The target was the cold shock-like protein CspG, a member of a family of small nucleic acid-binding proteins.

Target sequence: MNNGTVKWFNSEKGFGFITNDNGSDDVFVHFSAIVSEGYKSLNEGDKVTFDTEQDPKNSRKLRAANVRVA

Starting binder sequence: SEEEAARIAAQDREVSELARDLRKVLREIREGKEPVDEEDLFWLSHNNSKYVRSKSARVRRRARRHLRILIAIDGTFAPIIADLVAQ

A model of the two together, with the target as the first chain:
């Protein structure tokens, strides 16, 4: 479980980036990773909780899972 | 200062890793393996945009070159990249 802040999110493409509060690399987020009853989107500055997954082709690329707006 | 020089060196190293990542994408396009993954384009756009205001002219030029290549790969990324650079 990680805490982060949404750095930016493009609602047309459904992608964005989260700044991890622990100071590690920024984490890519796809809208489908957002746990929400309604429209799945994020706003710059939102505080979120999330899990991380690695891309097997590029270990430098992290992606978010189970993203919840705090 | 020594801190600034170390920061610039780290930026130059990161941009070199991003160049390597971008070359992999370009190779896949040349080989005709598949449509380009938008997730990879977002990741590259985001990470290169972090360096467009570096104090190093070399770092700025390299990062901007990568962003131009990304727009050439998929023109729908032009407004996305413009927003990232404006931040």
């Amino acid at each position: 479980m990680n805490n982060g802040t949404v750095k930016w999110f493009n609602s047309e493409k459904g992608f964005g980036f989260i700044t991890n509060d622990n100071g590690s690399d920024d984490v890519f987020v796809h809208f489908s990773a957002i746990v929400s009853e309604g429209y799945k989107s994020l706003n710059e500055g939102d505080k979120v909780t999330f899990d991380t997954e690695q891309d097997p082709k590029n270990s430098r690329k992290l992606r978010a899972a189970n993203v919840r707006v705090a | 200062s020594e801190e600034e020089a170390a920061r610039i060196a780290a930026q130059d190293r990161e941009v070199s890793e991003l160049a390597r990542d971008l070359r992999k994408v370009l190779r896949e396009i040349r080989e005709g393996k598949e449509p380009v993954d938008e997730e990879d384009l977002f990741w590259l756009s985001h990470n290169n945009s972090k360096y467009v205001r570096s104090k190093s002219a070399r770092v700025r030029r390299r990062a901007r070159r990568h962003l131009r290549i990304l727009i050439a790969i998929d023109g729908t990324f032009a407004p996305i990249i413009a927003d990232l650079v404006a931040q």

The site on CspG centred on the aromatic strand residues W8, F15, F17 and F28. Around them lay K7 and N10, also in strands, and the loop residues K13, D26, D55, K57, N58, R60 and K61. The binder, an 87-residue helical minibinder, faced this surface with helices 1, 2 and 4. All structures and binding effects described here were computed by a predictive model, and none was measured in a laboratory. Each design was made from, and compared with, the best one so far, called the working design.

With H46I, in helix 2, the design was predicted to bind far worse than the starting binder. The histidine had rested against target K7, F17 and D26 and formed hydrogen bonds with W8 and D26. Isoleucine cannot make those side-chain bonds, which may explain why no reliable complex was obtained.

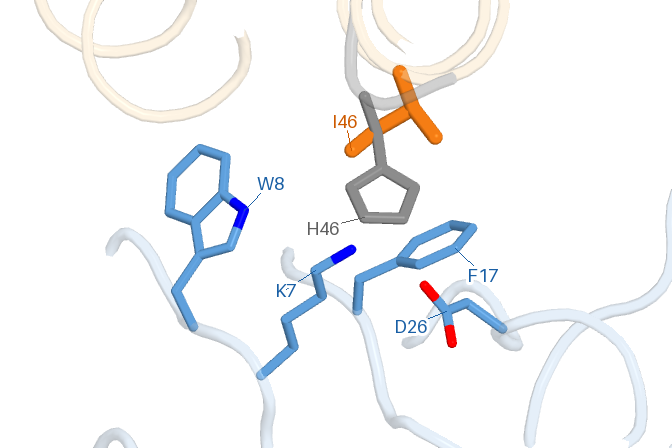
H46I beside target K7, W8, F17 and D26, with the old side chain in gray, the new one in orange and target residues in blue. Throughout, dashed lines are the polar contacts of just the one model drawn; the discussion ignores those that don't recur across predictions.

D40M, also in helix 2, left predicted affinity about the same. The aspartate had formed a salt bridge with target K61 but lay near the like-charged D55, whereas methionine only grazed N58 and K61. Losing an attraction and a repulsion together may have balanced out.

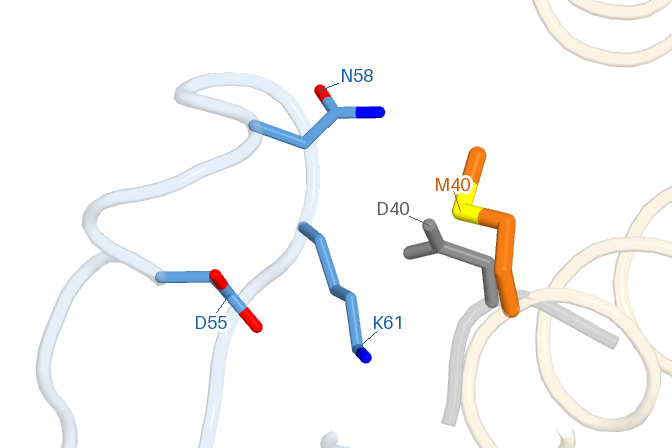
D40M with target D55, N58 and K61.

F42L+H46V was disfavored by the calculation. Binder F42, in helix 2, had lain against target W8, K13, F15 and F28, and valine lacked the hydrogen-bonding groups of binder H46. The altered binder could not be placed with confidence, and the effects of the two replacements could not be separated.

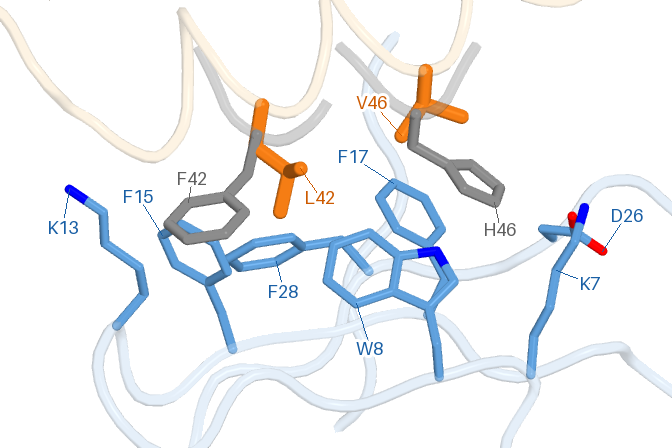
F42L+H46V with target K7, W8, K13, F15, F17, D26 and F28.

F42I increased predicted affinity and was carried into the working design. Isoleucine still met target W8, F15 and F28 but no longer K13, and binder E39 lost its salt bridge with target K61. These losses do not explain the gain, although a compact, branched side chain may have fitted better among the aromatic rings.

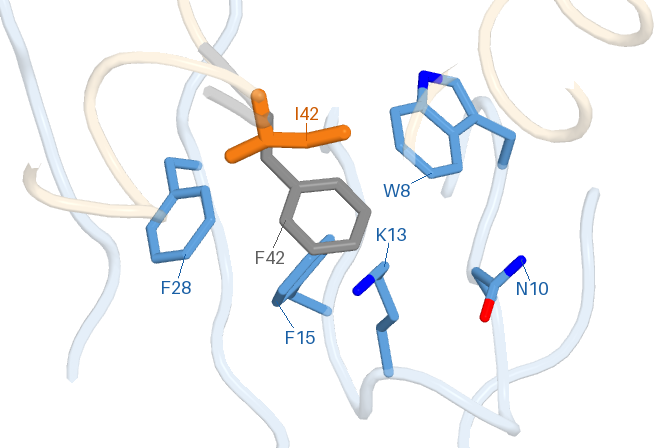
F42I among target W8, N10, K13, F15 and F28.

The I42R design was expected to be a much weaker binder. Its position on the target was uncertain, probably because a long, charged side chain suited the hydrophobic patch of target W8, F15 and F28 poorly.

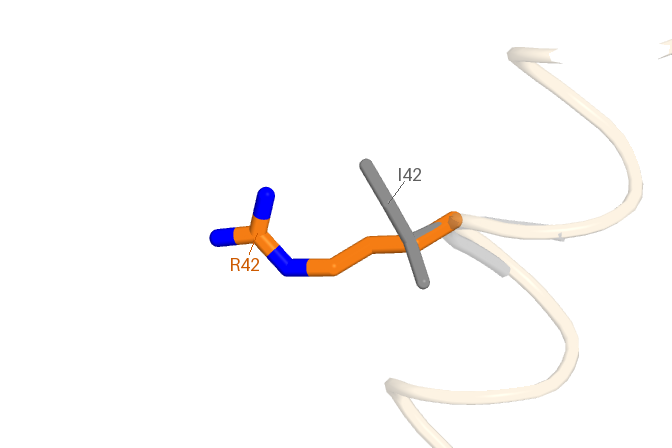
I42R, with the old binder laid onto the new pose and no target residue near enough to draw.

Predicted affinity decreased with I42W. Tryptophan kept contact with target W8 and F15 and reached N10, but lost F28, while binder I80 lost target K13. New polar contacts from binder E14, D21 and D37 to target R60, N58 and K57, respectively, did not compensate. The bulky ring may have shifted the binder across the site, and I42 was retained.

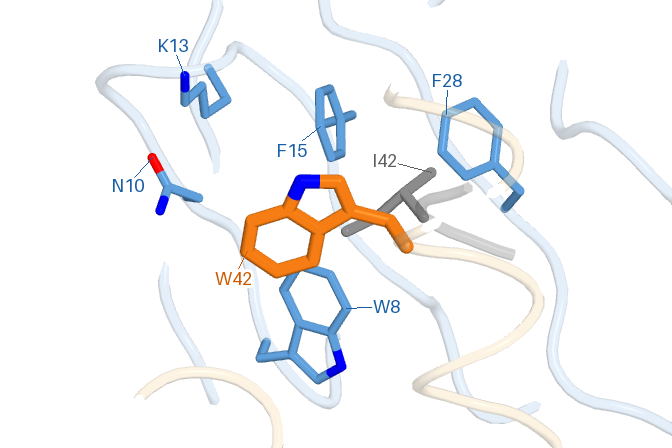
I42W with target W8, N10, K13, F15 and F28.

I80V, in helix 4, was predicted to bind about as well as the working design. Valine touched target W8 and K13 just as isoleucine had, suggesting that a slightly smaller aliphatic group sufficed. It was not carried forward.

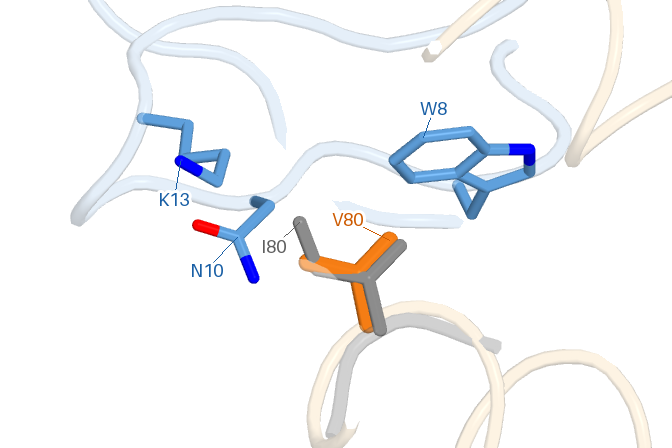
I80V beside target W8, N10 and K13.

E39G+V59I was neither favored nor disfavored by the calculation, and was set aside. Binder E39, in helix 2, had contacted target F28 and paired with R63 while lying close to the negative D55. Glycine gave up both the attraction and the repulsion and only brushed target F15 and F28. Binder position 59, in helix 3, made no consistent target contact with either side chain.

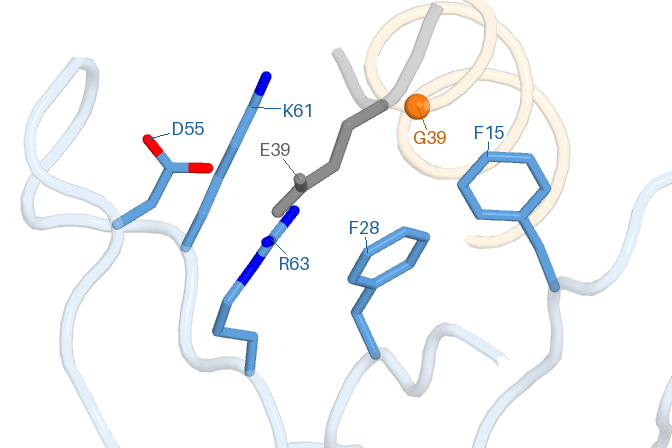
E39G with target F15, F28, D55, K61 and R63.

D40A made no appreciable difference to predicted affinity and was not kept. Alanine removed the salt bridge with target K61 along with the like charge near D55, and binder E14 gained a salt bridge with target R60. As with methionine, the result suggested that the aspartate contributed little on balance.

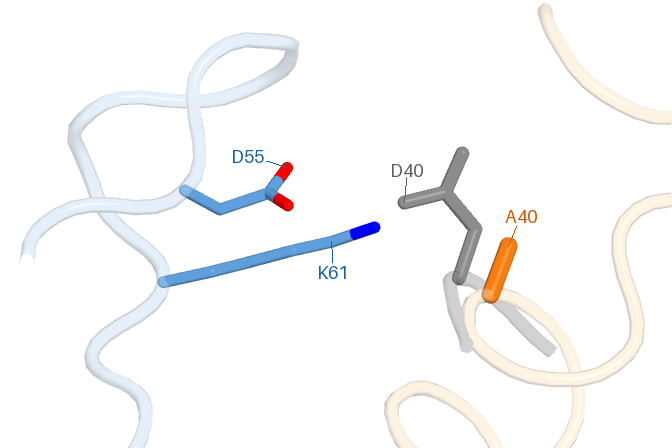
D40A near target D55 and K61.

The H46W design was expected to be a binder of similar strength, so histidine stayed. Tryptophan preserved the packing against target K7, W8, F17 and D26 and the hydrogen bond to D26, though not that to W8. Elsewhere, binder D83 gained a hydrogen bond to target W8, and binder E14 paired with target R60. A flat ring bearing a hydrogen-bond donor, which isoleucine and valine lack, appeared to suit this position.

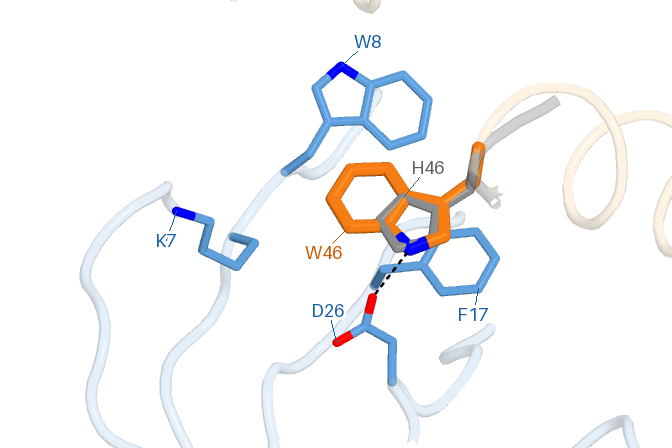
H46W against target K7, W8, F17 and D26.

With E38Q, in helix 2, predicted affinity was essentially unchanged, and the working design stood. Glutamine still lay against target F15 and exchanged the salt bridge with K13 for a hydrogen bond, so a neutral polar partner seemed adequate for that lysine.

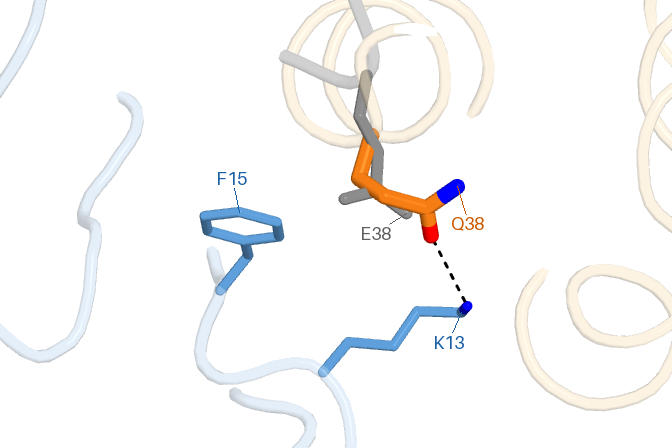
E38Q with target K13 and F15.

E17L+E39G was predicted to bind better and became the working design. In helix 1, L17 packed against target R60 where glutamate had formed a salt bridge, and binder E14 now paired with that arginine. Leucine may have covered the arginine's hydrocarbon stem while E14 met its charge. Binder G39 lost the pairing with target R63 and the repulsion from D55, only skimming F15, F28 and K61. The neutral result of E39G+V59I pointed toward a role for L17, but E17L was never tested alone.

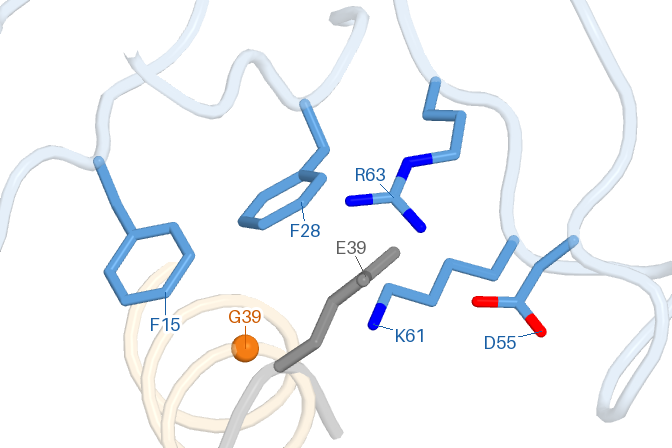
The E39G replacement of E17L+E39G, with target F15, F28, D55, K61 and R63.

The calculation favored F77L, in helix 4, which joined the working design. Phenylalanine had rested on target K13, whereas leucine scarcely reached it, and binder E38 now packed against that lysine. The smaller side chain may have let target K13 settle closer to binder E38.

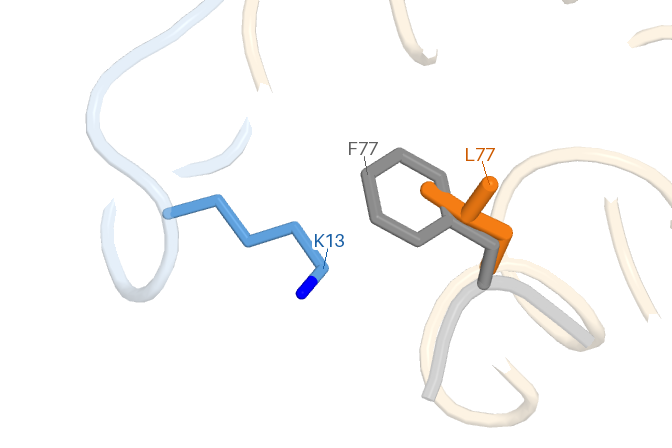
F77L beside target K13.

Predicted affinity fell sharply with I80F. In the working design, isoleucine contacted target W8, N10 and K13, but phenylalanine retained only W8. The rigid ring probably fitted poorly in a space that had accepted isoleucine or valine.

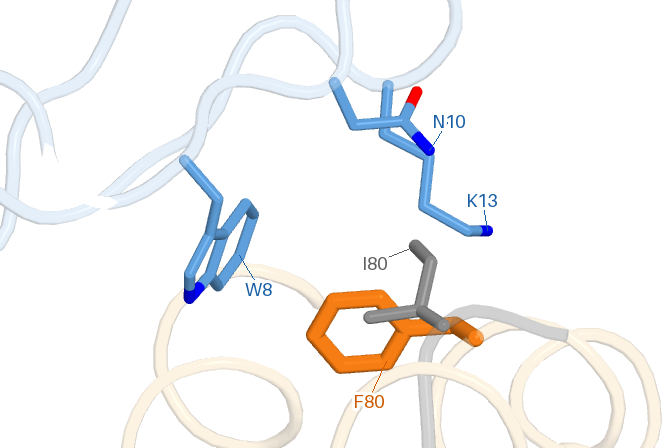
I80F with target W8, N10 and K13.

I42K+W43E was strongly disfavored by the calculation, and no dependable binding arrangement emerged. Binder I42 had covered target W8, F15 and F28, while its helix 2 neighbor W43 had spanned target F17, R60 and K61. Placing charges at both positions presumably disrupted the hydrophobic centre of the interface, although the share due to W43E was unknown.

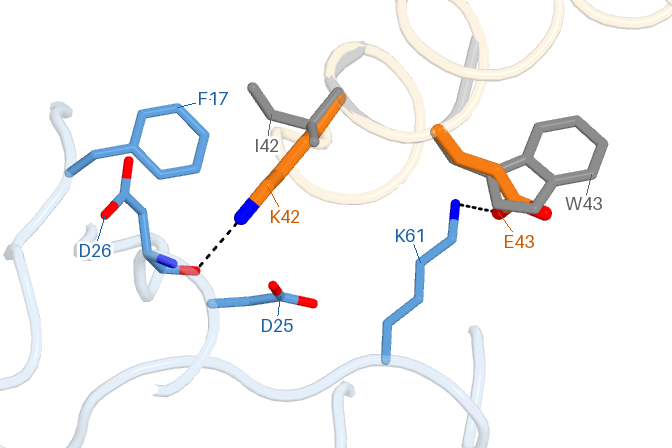
I42K+W43E, with the old binder laid onto the new pose and target F17, D25, D26 and K61 drawn.

D21I+I80K was predicted to bind far worse, with no well-defined complex. The pair removed the helix 1 carboxylate that had bridged to target R60, and put a positive charge where isoleucine had met target W8, N10 and the likewise positive K13. Either replacement, or both, could have been responsible.

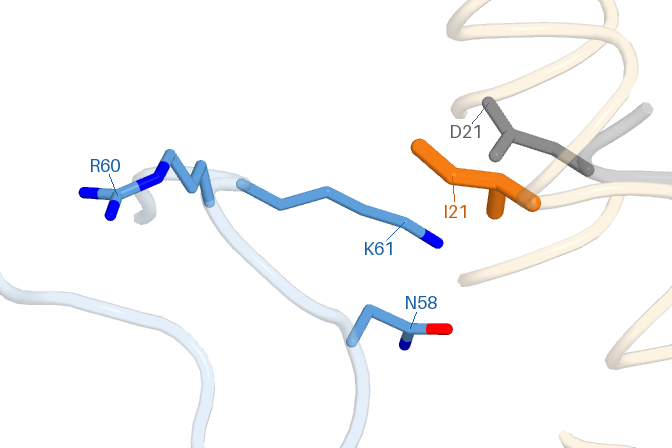
D21I near target N58, R60 and K61.

The best design overall carried E17L+E39G+F42I+F77L. It was expected to be a far stronger binder than the starting design, and its interface was modelled with confidence.

Final binder sequence: SEEEAARIAAQDREVSLLARDLRKVLREIREGKEPVDEGDLIWLSHNNSKYVRSKSARVRRRARRHLRILIAIDGTLAPIIADLVAQ

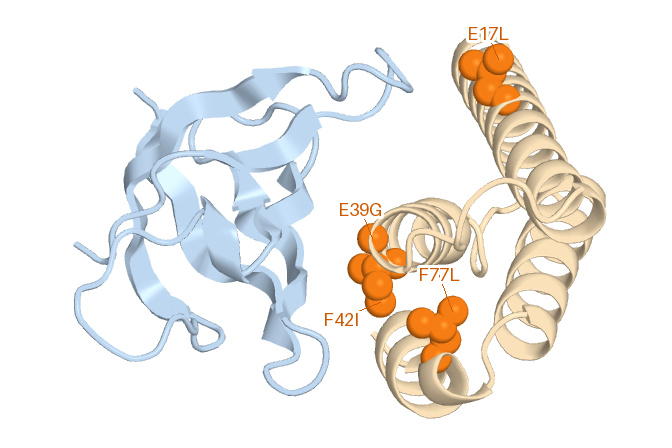
The final complex, with the target in pale blue, the binder in pale orange and side chains that differ from the start as orange spheres.

The predictions favored a binder whose helix 2 covered the aromatic face of CspG. This called for a compact hydrophobic residue at binder position 42, best isoleucine among those tried, against target W8, F15 and F28, and a hydrogen-bonding ring, histidine or tryptophan, at binder position 46 beside target D26. Binder W43 covered target F17, although it was never varied alone. In helix 4, isoleucine or valine suited position 80 next to target W8 and K13, and leucine was preferred to phenylalanine at 77.

At the rim, the favored design surrounded target R60 with binder E14, L17 and D21, and offered target K13 a polar partner at binder position 38, where glutamate and glutamine served alike. The acidic side chains at binder positions 39 and 40 appeared dispensable. The predictions argued against positive charge or tryptophan at 42, a branched aliphatic residue at 46 and phenylalanine at 80. On the evidence of paired replacements only, they also cautioned against charge at 43 or 80 and loss of the acid at 21.